The binder covers a mixed surface on its target, an endonuclease. Helices supply much of this surface, with both hydrophobic and polar side chains, and loops border it, one of them near the target's N-terminus. The binder is a helical miniprotein of 65 residues.

Target sequence: MTRINVVPPSELHDKHLLAEYRELPRVFGASKKWHARGGRVRDLPKTYRLGKGHVLFFYDKLQFCFSRQMAIYKECKRRGFNVQYAPSHDLIGWAPNYLLGNYLPTRAALRINRQRIRERLATMKA

Starting binder sequence: SNLARDMLLAAMKTDDPDFFVRLALALFRSGRISGKELRSYAGSYRFFMSEEDFQRLLREAEERQ

A model of the two together, with the target as the first chain:
């Protein structure tokens, strides 16, 4: 299961878009708890991956996650979905600057994500 | 100071991608943010700007390395 996609929100099927809208914001609370327990950026995964470490990779990229949540929210609104609230900056207001990272998805990350999306679409149609 | 970063974060909160692009380039060209930083901000804000502006930011970051 892919909780955080890196492809444009417009590429997502309705069900995958709504699933990410619900799941992506969990990263903010998870990162906060990890930080409070003494989590170290040097221990985070270095590349986007599926499975183990998928969400951990984003723990220091909270500005990217927030911007992505906003993009997902806007795409949900564009499609006419009944989503109540734009993401609040309170989601990242607690974070020290070194966790408010940005991210440019790599070719490898996009390839991994698109392949998984393709697999999920094939399962849905079968 | 983190003034350049704060300015970019504030720009990302607005619905004015043209201002974000102009500000990001000005900060990069004046040396206040690195090419790596410029690429990263562009990645986070990609879906709010035109593809032309996004590619322009990437080209600028590469040309100054």
């Amino acid at each position: 299961m892919t909780r955080i996609n890196v492809v444009p929100p417009s590429e997502l099927h309705d069900k995958h878009l709504l699933a990410e809208y619900r799941e992506l914001p969990r990263v903010f609370g998870a990162s906060k708890k990890w930080h409070a327990r003494g989590g170290r950026v040097r221990d985070l995964p270095k590349t986007y991956r599926l499975g183990k470490g998928h969400v951990l990779f984003f723990y220091d990229k909270l500005q990217f996650c927030f911007s992505r949540q906003m993009a997902i929210y806007k795409e949900c609104k564009r499609r006419g979905f009944n989503v109540q609230y734009a993401p609040s900056h309170d989601l990242i207001g607690w974070a020290p600057n070194y966790l408010l990272g940005n991210y440019l998805p790599t070719r490898a990350a996009l390839r991994i994500n698109r392949q998984r999306i393709r697999e999920r679409l094939a399962t849905m149609k079968a | 100071s983190n003034l350049a970063r704060d300015m970019l974060l504030a720009a990302m909160k607005t619905d004015d991608p043209d201002f974000f692009v102009r500000l990001a380039l000005a900060l990069f060209r004046s040396g206040r943010i690195s090419g790596k930083e410029l690429r990263s901000y562009a990645g986070s804000y990609r879906f709010f700007m035109s593809e032309e502006d996004f590619q322009r930011l990437l080209r600028e970051a590469e040309e100054r390395q």

All structures and outcomes here come from computed predictions of the interface, and no affinity has been measured. Every mutation is in the binder, and each variant is made from and compared with the baseline, the best design so far.

## Variant 1: Arg5→Thr

Arg5→Thr is expected to reduce affinity greatly. In the baseline, this arginine of binder helix 1 hydrogen-bonds to target Asn97 and lies against both Asn97 and Leu100. With threonine, no reliable binding arrangement emerges. Its short, branched side chain probably cannot span the same distance, and it is also less suited to a helix.

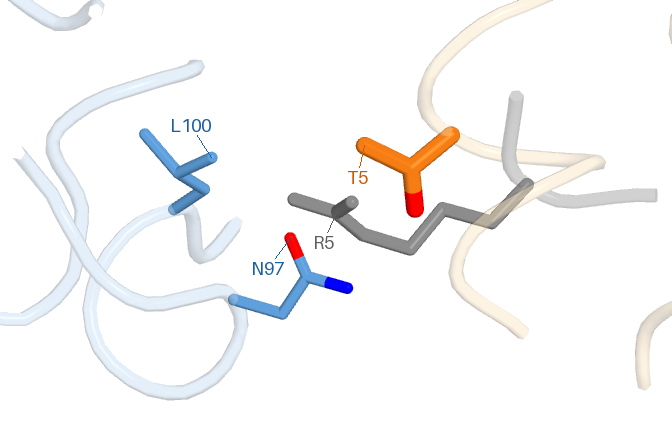
Arg5→Thr near target Asn97 and Leu100, with the old side chain gray, the new one orange and target residues blue. Here and below, any dashes link polar atoms that lie close in one sampled model; the text counts only contacts that most of the models share.

## Variant 2: Ser44→Lys

A large reduction in affinity is expected from Ser44→Lys. Ser44, in binder helix 3, nestles against target Phe64 and Asn102. It hydrogen-bonds to Asn102 and to the backbone of target Tyr103, and the two backbones also bond directly. The lysine variant cannot be placed with confidence, suggesting that so close an approach leaves no room for a long, charged side chain.

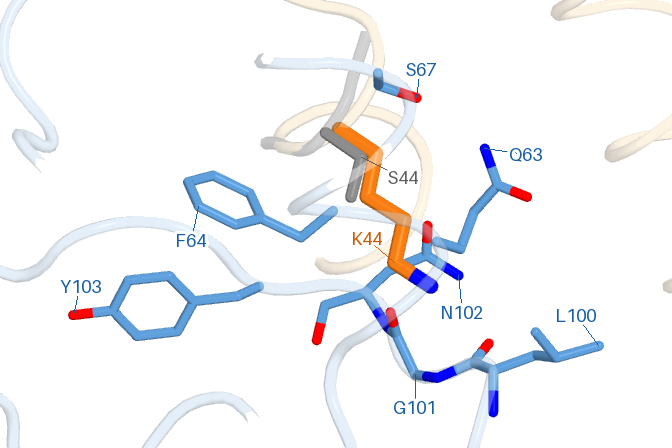
Ser44→Lys laid onto the baseline pose, near target Gln63, Phe64, Ser67, Asn102 and Tyr103.

## Variant 3: Leu58→Val

Leu58→Val is expected to reduce affinity sharply. Leu58, in binder helix 4, only grazes target Leu104, yet the variant has no dependable pose. So small a contact does not explain the result. Valine, shorter and less favorable in helices, may disturb the binder's own packing.

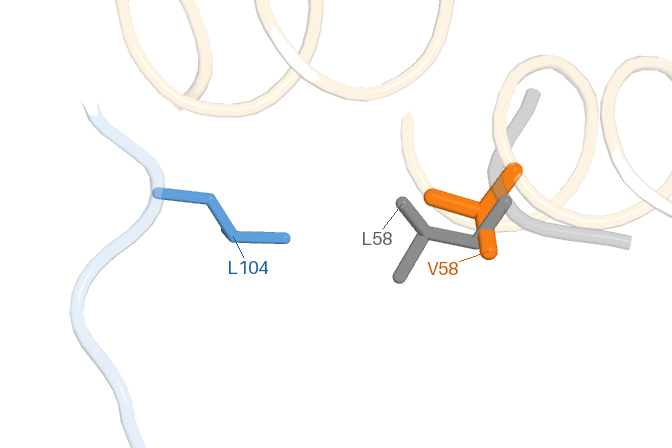
Leu58→Val beside target Leu104.

## Variant 4: Ser44→Tyr

With Ser44→Tyr, affinity is expected to fall steeply. Tyrosine retains a hydroxyl, but carries it at the far end of a bulky ring, and the modelled complex becomes uncertain. The ring would probably prevent the close approach to target Asn102 and Tyr103 that serine allows.

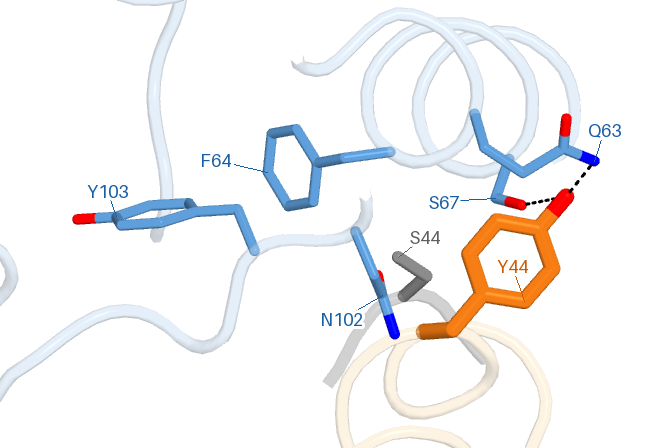
Ser44→Tyr among target Gln63, Phe64, Ser67, Asn102 and Tyr103.

## Variant 5: Lys13→Tyr

Lys13→Tyr is expected to reduce affinity. The lysine, in binder helix 1, rests against target His89, whereas tyrosine meets target Met70 and hydrogen-bonds to the backbone of Pro87. Nearby, binder Leu9 gains target Phe66, and binder Met12 trades Gln63 for Phe66 and Met70. These new contacts apparently do not make up for the original arrangement.

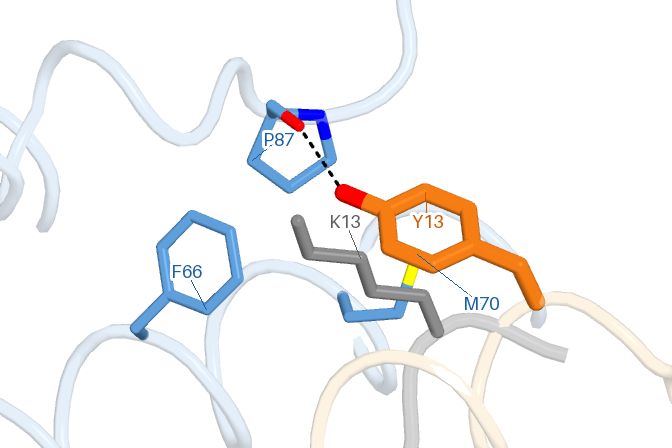
Lys13→Tyr near target Phe66, Met70 and Pro87, with the old binder laid onto the new pose.

## Variant 6: Lys13→Tyr/Leu25→Glu

Lys13→Tyr/Leu25→Glu is expected to leave affinity about the same. Tyr13 again bonds to the backbone of target Pro87, and now lies against Phe66 as well as Met70. Binder Leu9 and Met12 exchange target Gln63 for hydrophobic partners, while binder Phe48 loses Met70. Comparison with the tyrosine alone suggests that Glu25 offsets its cost, but the contacts do not show how, since position 25, in helix 2, has no steady target partner. Neither mutation is kept.

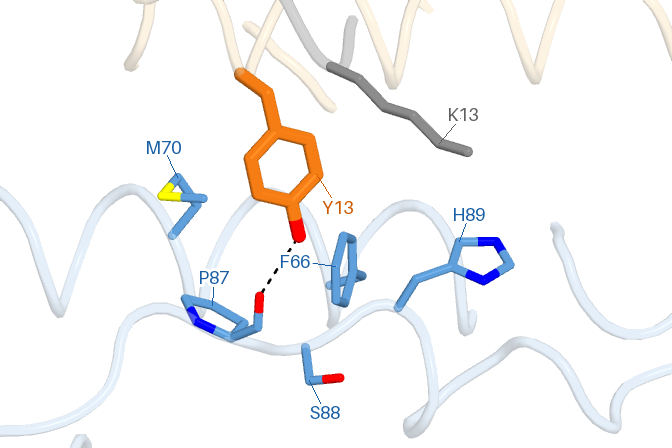
Lys13→Tyr in the double mutant, near target Phe66, Met70, Pro87, Ser88 and His89.

## Variant 7: Ser44→Asn

Ser44→Asn is expected to reduce affinity severely. Asparagine is a good hydrogen-bonding residue and only modestly larger than serine, but it too yields no reliable complex. Together with lysine and tyrosine, it suggests that the space by target Phe64, Asn102 and Tyr103 demands a very small side chain, and that polarity alone is insufficient.

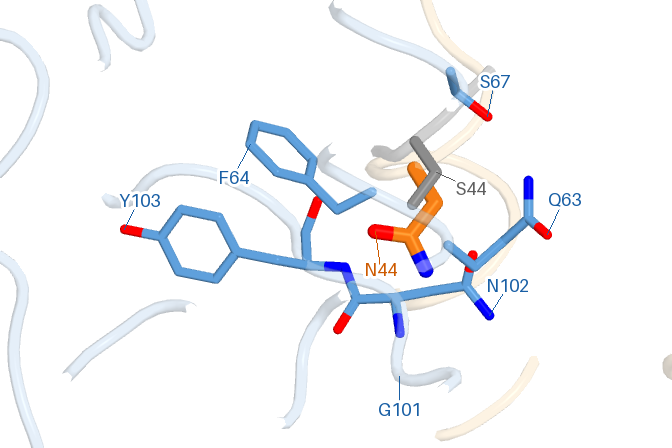
Ser44→Asn laid onto the baseline pose, near target Gln63, Phe64, Ser67, Asn102 and Tyr103.

## Variant 8: Phe47→Leu

For Phe47→Leu, the expected reduction in affinity is large. The phenylalanine ring, on binder helix 3, sits against target Pro8, Pro9 and Ala71, and with leucine the pose is no longer well defined. Proline rings pair well with flat aromatic faces, so leucine probably preserves the hydrophobicity while losing the shape and area this patch needs.

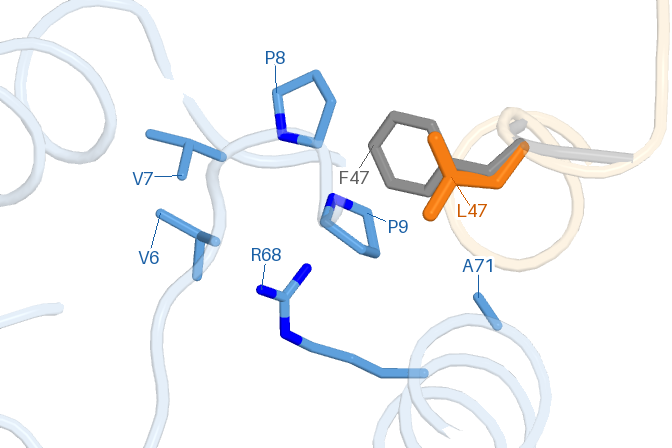
Phe47→Leu laid onto the baseline pose, near target Val6, Val7, Pro8, Pro9, Arg68 and Ala71.

## Variant 9: Phe48→Tyr

Phe48→Tyr is expected to reduce affinity. Phe48, in binder helix 3, contacts target Met70, Ala71 and Lys74, of which tyrosine retains only Lys74. Helix 1 also changes partners: Arg5 loses its packing with target Asn97, Leu9 gains Ile92, and Met12 moves from Gln63 to Phe66 and Met70. The added hydroxyl may make the side chain too long to seat as before.

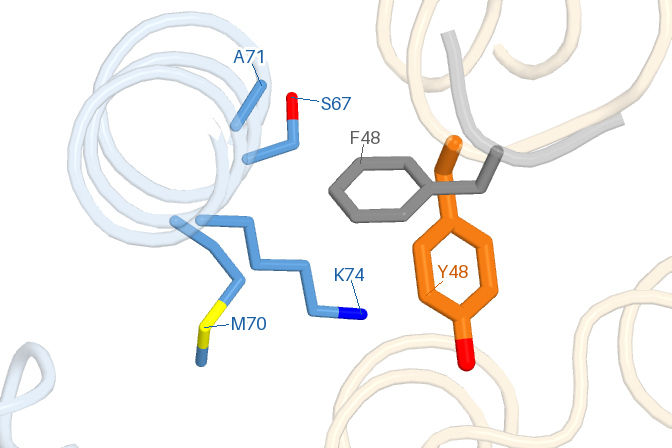
Phe48→Tyr beside target Ser67, Met70, Ala71 and Lys74.

## Variant 10: Asp6→Glu/Gln55→Arg

Affinity is expected to decline with Asp6→Glu/Gln55→Arg. Neither position, in binder helices 1 and 4 respectively, steadily touches the target before or after. Elsewhere, binder Leu9 gains target Phe66 and His89, and binder Tyr45 hydrogen-bonds to Gln63, while Arg5 loses its packing with Asn97 and Met12 leaves Gln63. The effect seems indirect and cannot be assigned to either mutation.

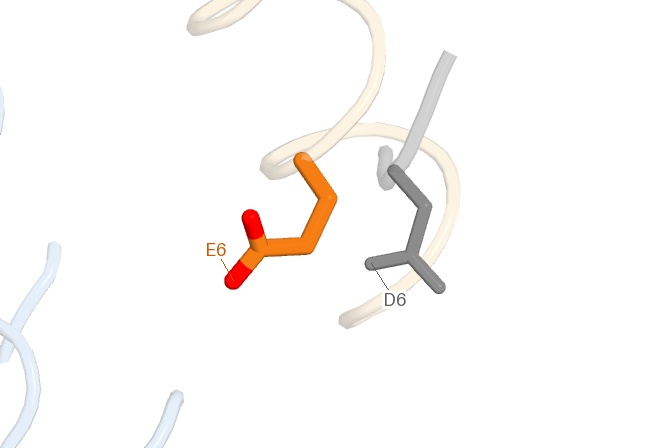
Asp6→Glu, with no target residue close enough to be drawn.

## Variant 11: Phe48→His

Phe48→His is expected to enhance affinity. Histidine preserves the contacts with target Met70, Ala71 and Lys74, and adds hydrogen bonds to Lys74 and the backbone of Ser67. Its compact ring seems to suit a site that mixes hydrophobic and polar groups, since its nitrogens lie within the ring, whereas tyrosine's hydroxyl extends beyond it. This variant becomes the baseline.

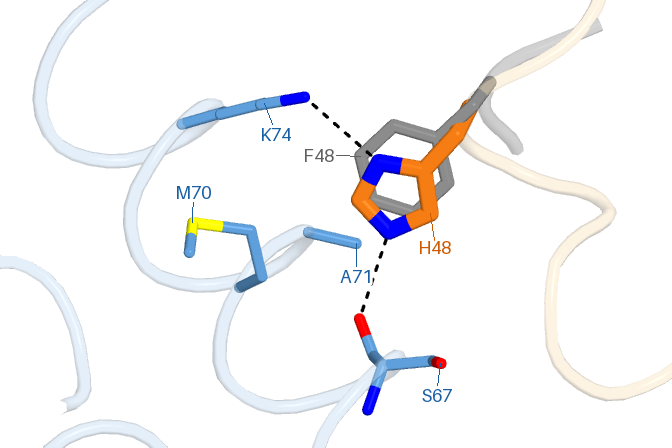
Phe48→His beside target Ser67, Met70, Ala71 and Lys74.

## Variant 12: Gly43→Ser/Phe47→Pro

Gly43→Ser/Phe47→Pro is expected to reduce affinity drastically. In the current baseline, Gly43 of binder helix 3 lightly touches target Phe64, Tyr103 and Leu104, while Phe47 covers Val7, Pro8 and Pro9. The variant has no trustworthy pose. Proline removes the aromatic face and tends to break helices, and serine may crowd the space beside the glycine, so either could be responsible.

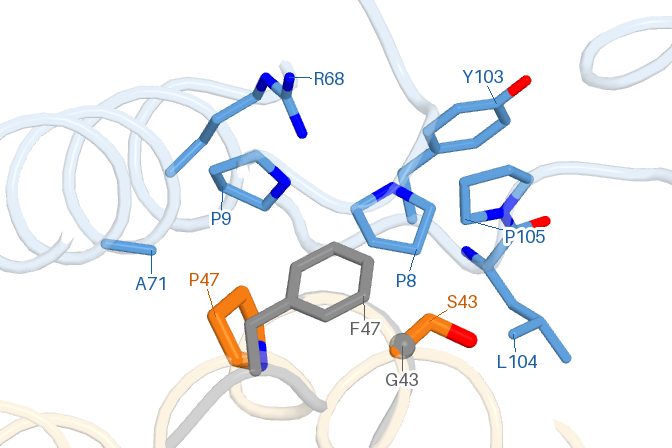
Gly43→Ser/Phe47→Pro laid onto the baseline pose, near target Pro8, Pro9, Arg68, Ala71, Tyr103, Leu104 and Pro105.

## Variant 13: Ser40→Gly

Enhanced affinity is expected for Ser40→Gly. The serine, in binder helix 3, lies against target Asn102 and shares a backbone hydrogen bond with Tyr103, whereas glycine merely brushes these residues. Thinner contacts do not account for a gain, although removing the side chain may let the helix settle more comfortably against the target loop. Gly40 joins His48 in the baseline.

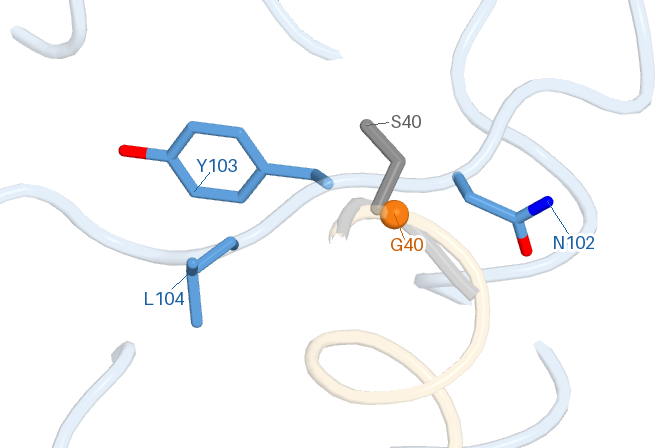
Ser40→Gly next to target Asn102, Tyr103 and Leu104.

## Variant 14: Ser1→Met

Ser1→Met is expected to reduce affinity greatly. Neither side chain makes steady target contact from the binder's N-terminus, but the binder shifts on the target and its Arg39 loses contact with target Leu104. No local interaction explains why a terminal mutation has this effect.

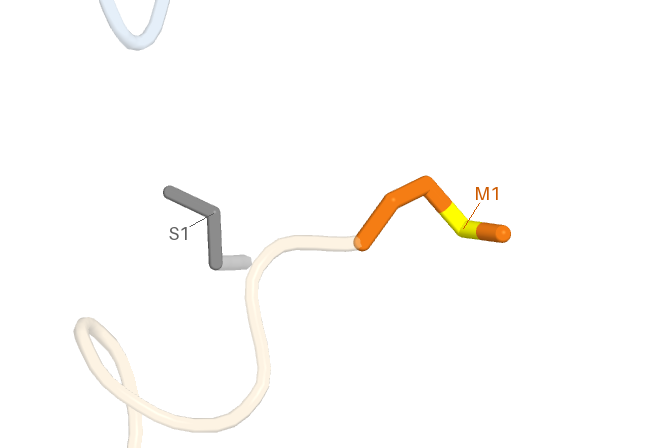
Ser1→Met with the old binder laid onto the new pose and no target residue close enough to be drawn.

## Variant 15: Gly40→His/Leu58→Met

The pair Gly40→His/Leu58→Met is expected to reduce affinity by a wide margin. In the baseline, Gly40 skims target Asn102 and Tyr103, and Leu58 skims Leu104; after mutation, the binder's placement is uncertain. Histidine may crowd the target loop, consistent with the preference for glycine over serine. However, position 58 was also sensitive to valine, so the cause remains unresolved.

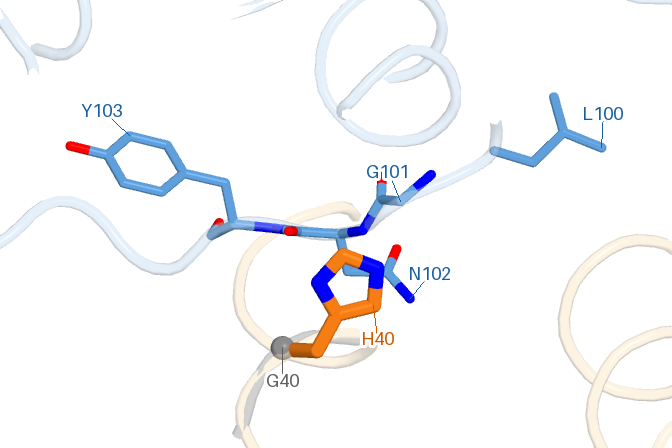
Gly40→His laid onto the baseline pose, near target Leu100, Gly101, Asn102 and Tyr103.

## Variant 16: Arg46→Gln/Phe47→Trp

Arg46→Gln/Phe47→Trp is expected to enhance affinity. Tryptophan keeps phenylalanine's contacts with target Val7, Pro8 and Pro9, and extends to Val6, Phe64, Arg68 and Ala71. Beside it in helix 3, Gln46 lightly touches target Leu104 and Pro105, where arginine had no steady partner. The broader aromatic face is a plausible source of the gain and fits the result with leucine, though neither mutation is tested alone. Both enter the baseline.

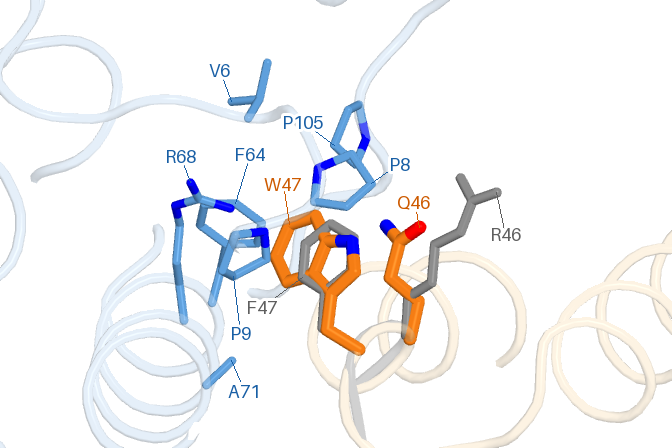
Arg46→Gln/Phe47→Trp among target Val6, Pro8, Pro9, Phe64, Arg68, Ala71 and Pro105.

## Variant 17: Leu3→Pro

Little change in affinity is expected from Leu3→Pro. Neither residue steadily contacts the target. The position lies at the start of binder helix 1, where proline is often tolerated because its missing amide hydrogen is not needed for helical bonding. The baseline keeps leucine.

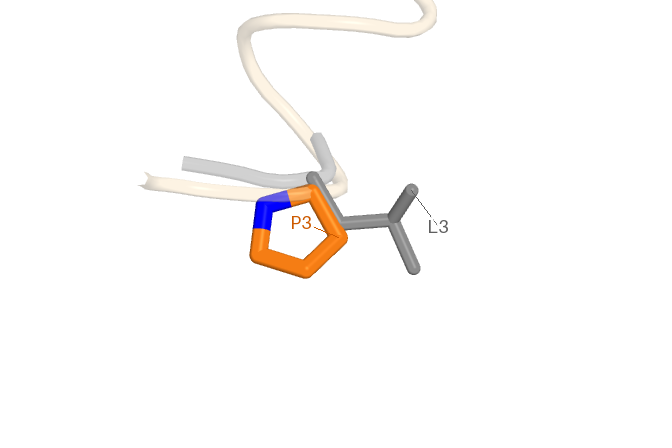
Leu3→Pro, with no target residue close enough to be drawn.

## Variant 18: Ser1→Met

On the present baseline, Ser1→Met is expected to leave affinity essentially unchanged. The terminal residue again has no steady target partner. The baseline has acquired Gln46 and Trp47 since this mutation last appeared, and they may hold the pose more firmly, or the earlier loss may reflect variability in the prediction. Serine is retained.

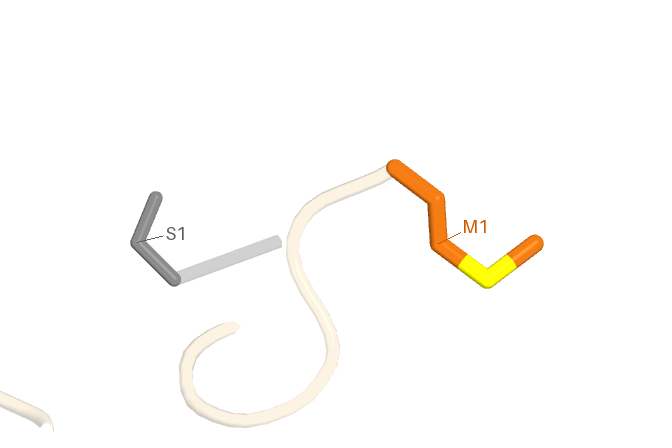
Ser1→Met with the old binder laid onto the new pose and no target residue near enough to show.

## Variant 19: Tyr41→Met

Tyr41→Met is expected to reduce affinity. The tyrosine, in binder helix 3, lies against target Asn102, which methionine hardly reaches. Binder Ser44 and His48 gain hydrogen bonds with target Ser67, but binder Arg39 loses Leu104. A flexible methionine probably supports the edge of the target loop less well than a rigid ring. Tyrosine stays.

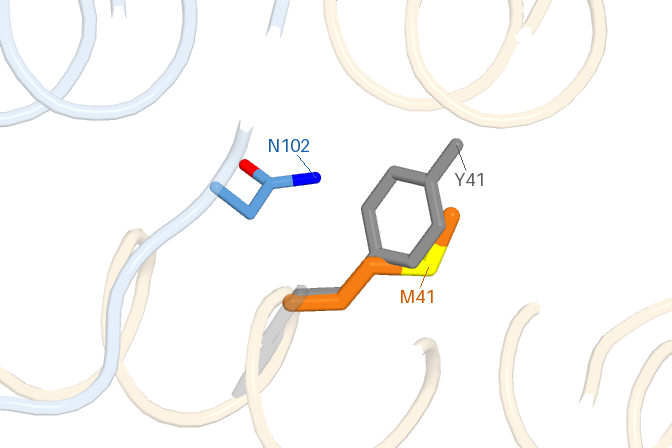
Tyr41→Met beside target Asn102.

## The final design and what the target favors

The best design carries Ser40→Gly/Arg46→Gln/Phe47→Trp/Phe48→His, all in helix 3. Its interface is predicted with confidence, and its affinity is expected to be far higher than that of the starting binder.

Final binder sequence: SNLARDMLLAAMKTDDPDFFVRLALALFRSGRISGKELRGYAGSYQWHMSEEDFQRLLREAEERQ

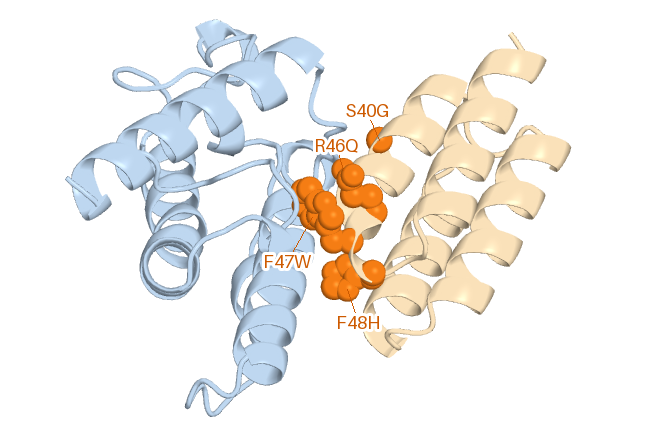
The final complex, with the target pale blue, the binder pale orange and side chains that differ from the start as orange spheres.

The predictions favor an interface built around binder helix 3. Position 47 calls for a broad aromatic side chain over target Pro8, Pro9 and their neighbors, with tryptophan, accompanied by Gln46, faring best. Position 48 favors histidine's compact, polar ring, which fits against target Met70 and Ala71 while hydrogen-bonding to Lys74 and the Ser67 backbone. Along the target loop from Asn102 to Leu104, the preference is for small residues, serine at 44 and glycine at 40, with an aromatic Tyr41 alongside.

Around this center, the favored design keeps the long Arg5 against target Asn97, Leu9 and Met12 against Gln63, and Lys13 against His89. Binder Asp15 forms a salt bridge with target Lys74, and binder Arg39 and Phe54 meet Leu104. Of these positions, only 5 and 13 have been varied.

The predictions argue against enlarging position 44, removing the aromatic ring at 47 or 41, placing tyrosine at 48, and shortening Arg5 or Leu58. They also show that a new hydrogen bond need not improve a design, and that residues with little or no target contact can still matter.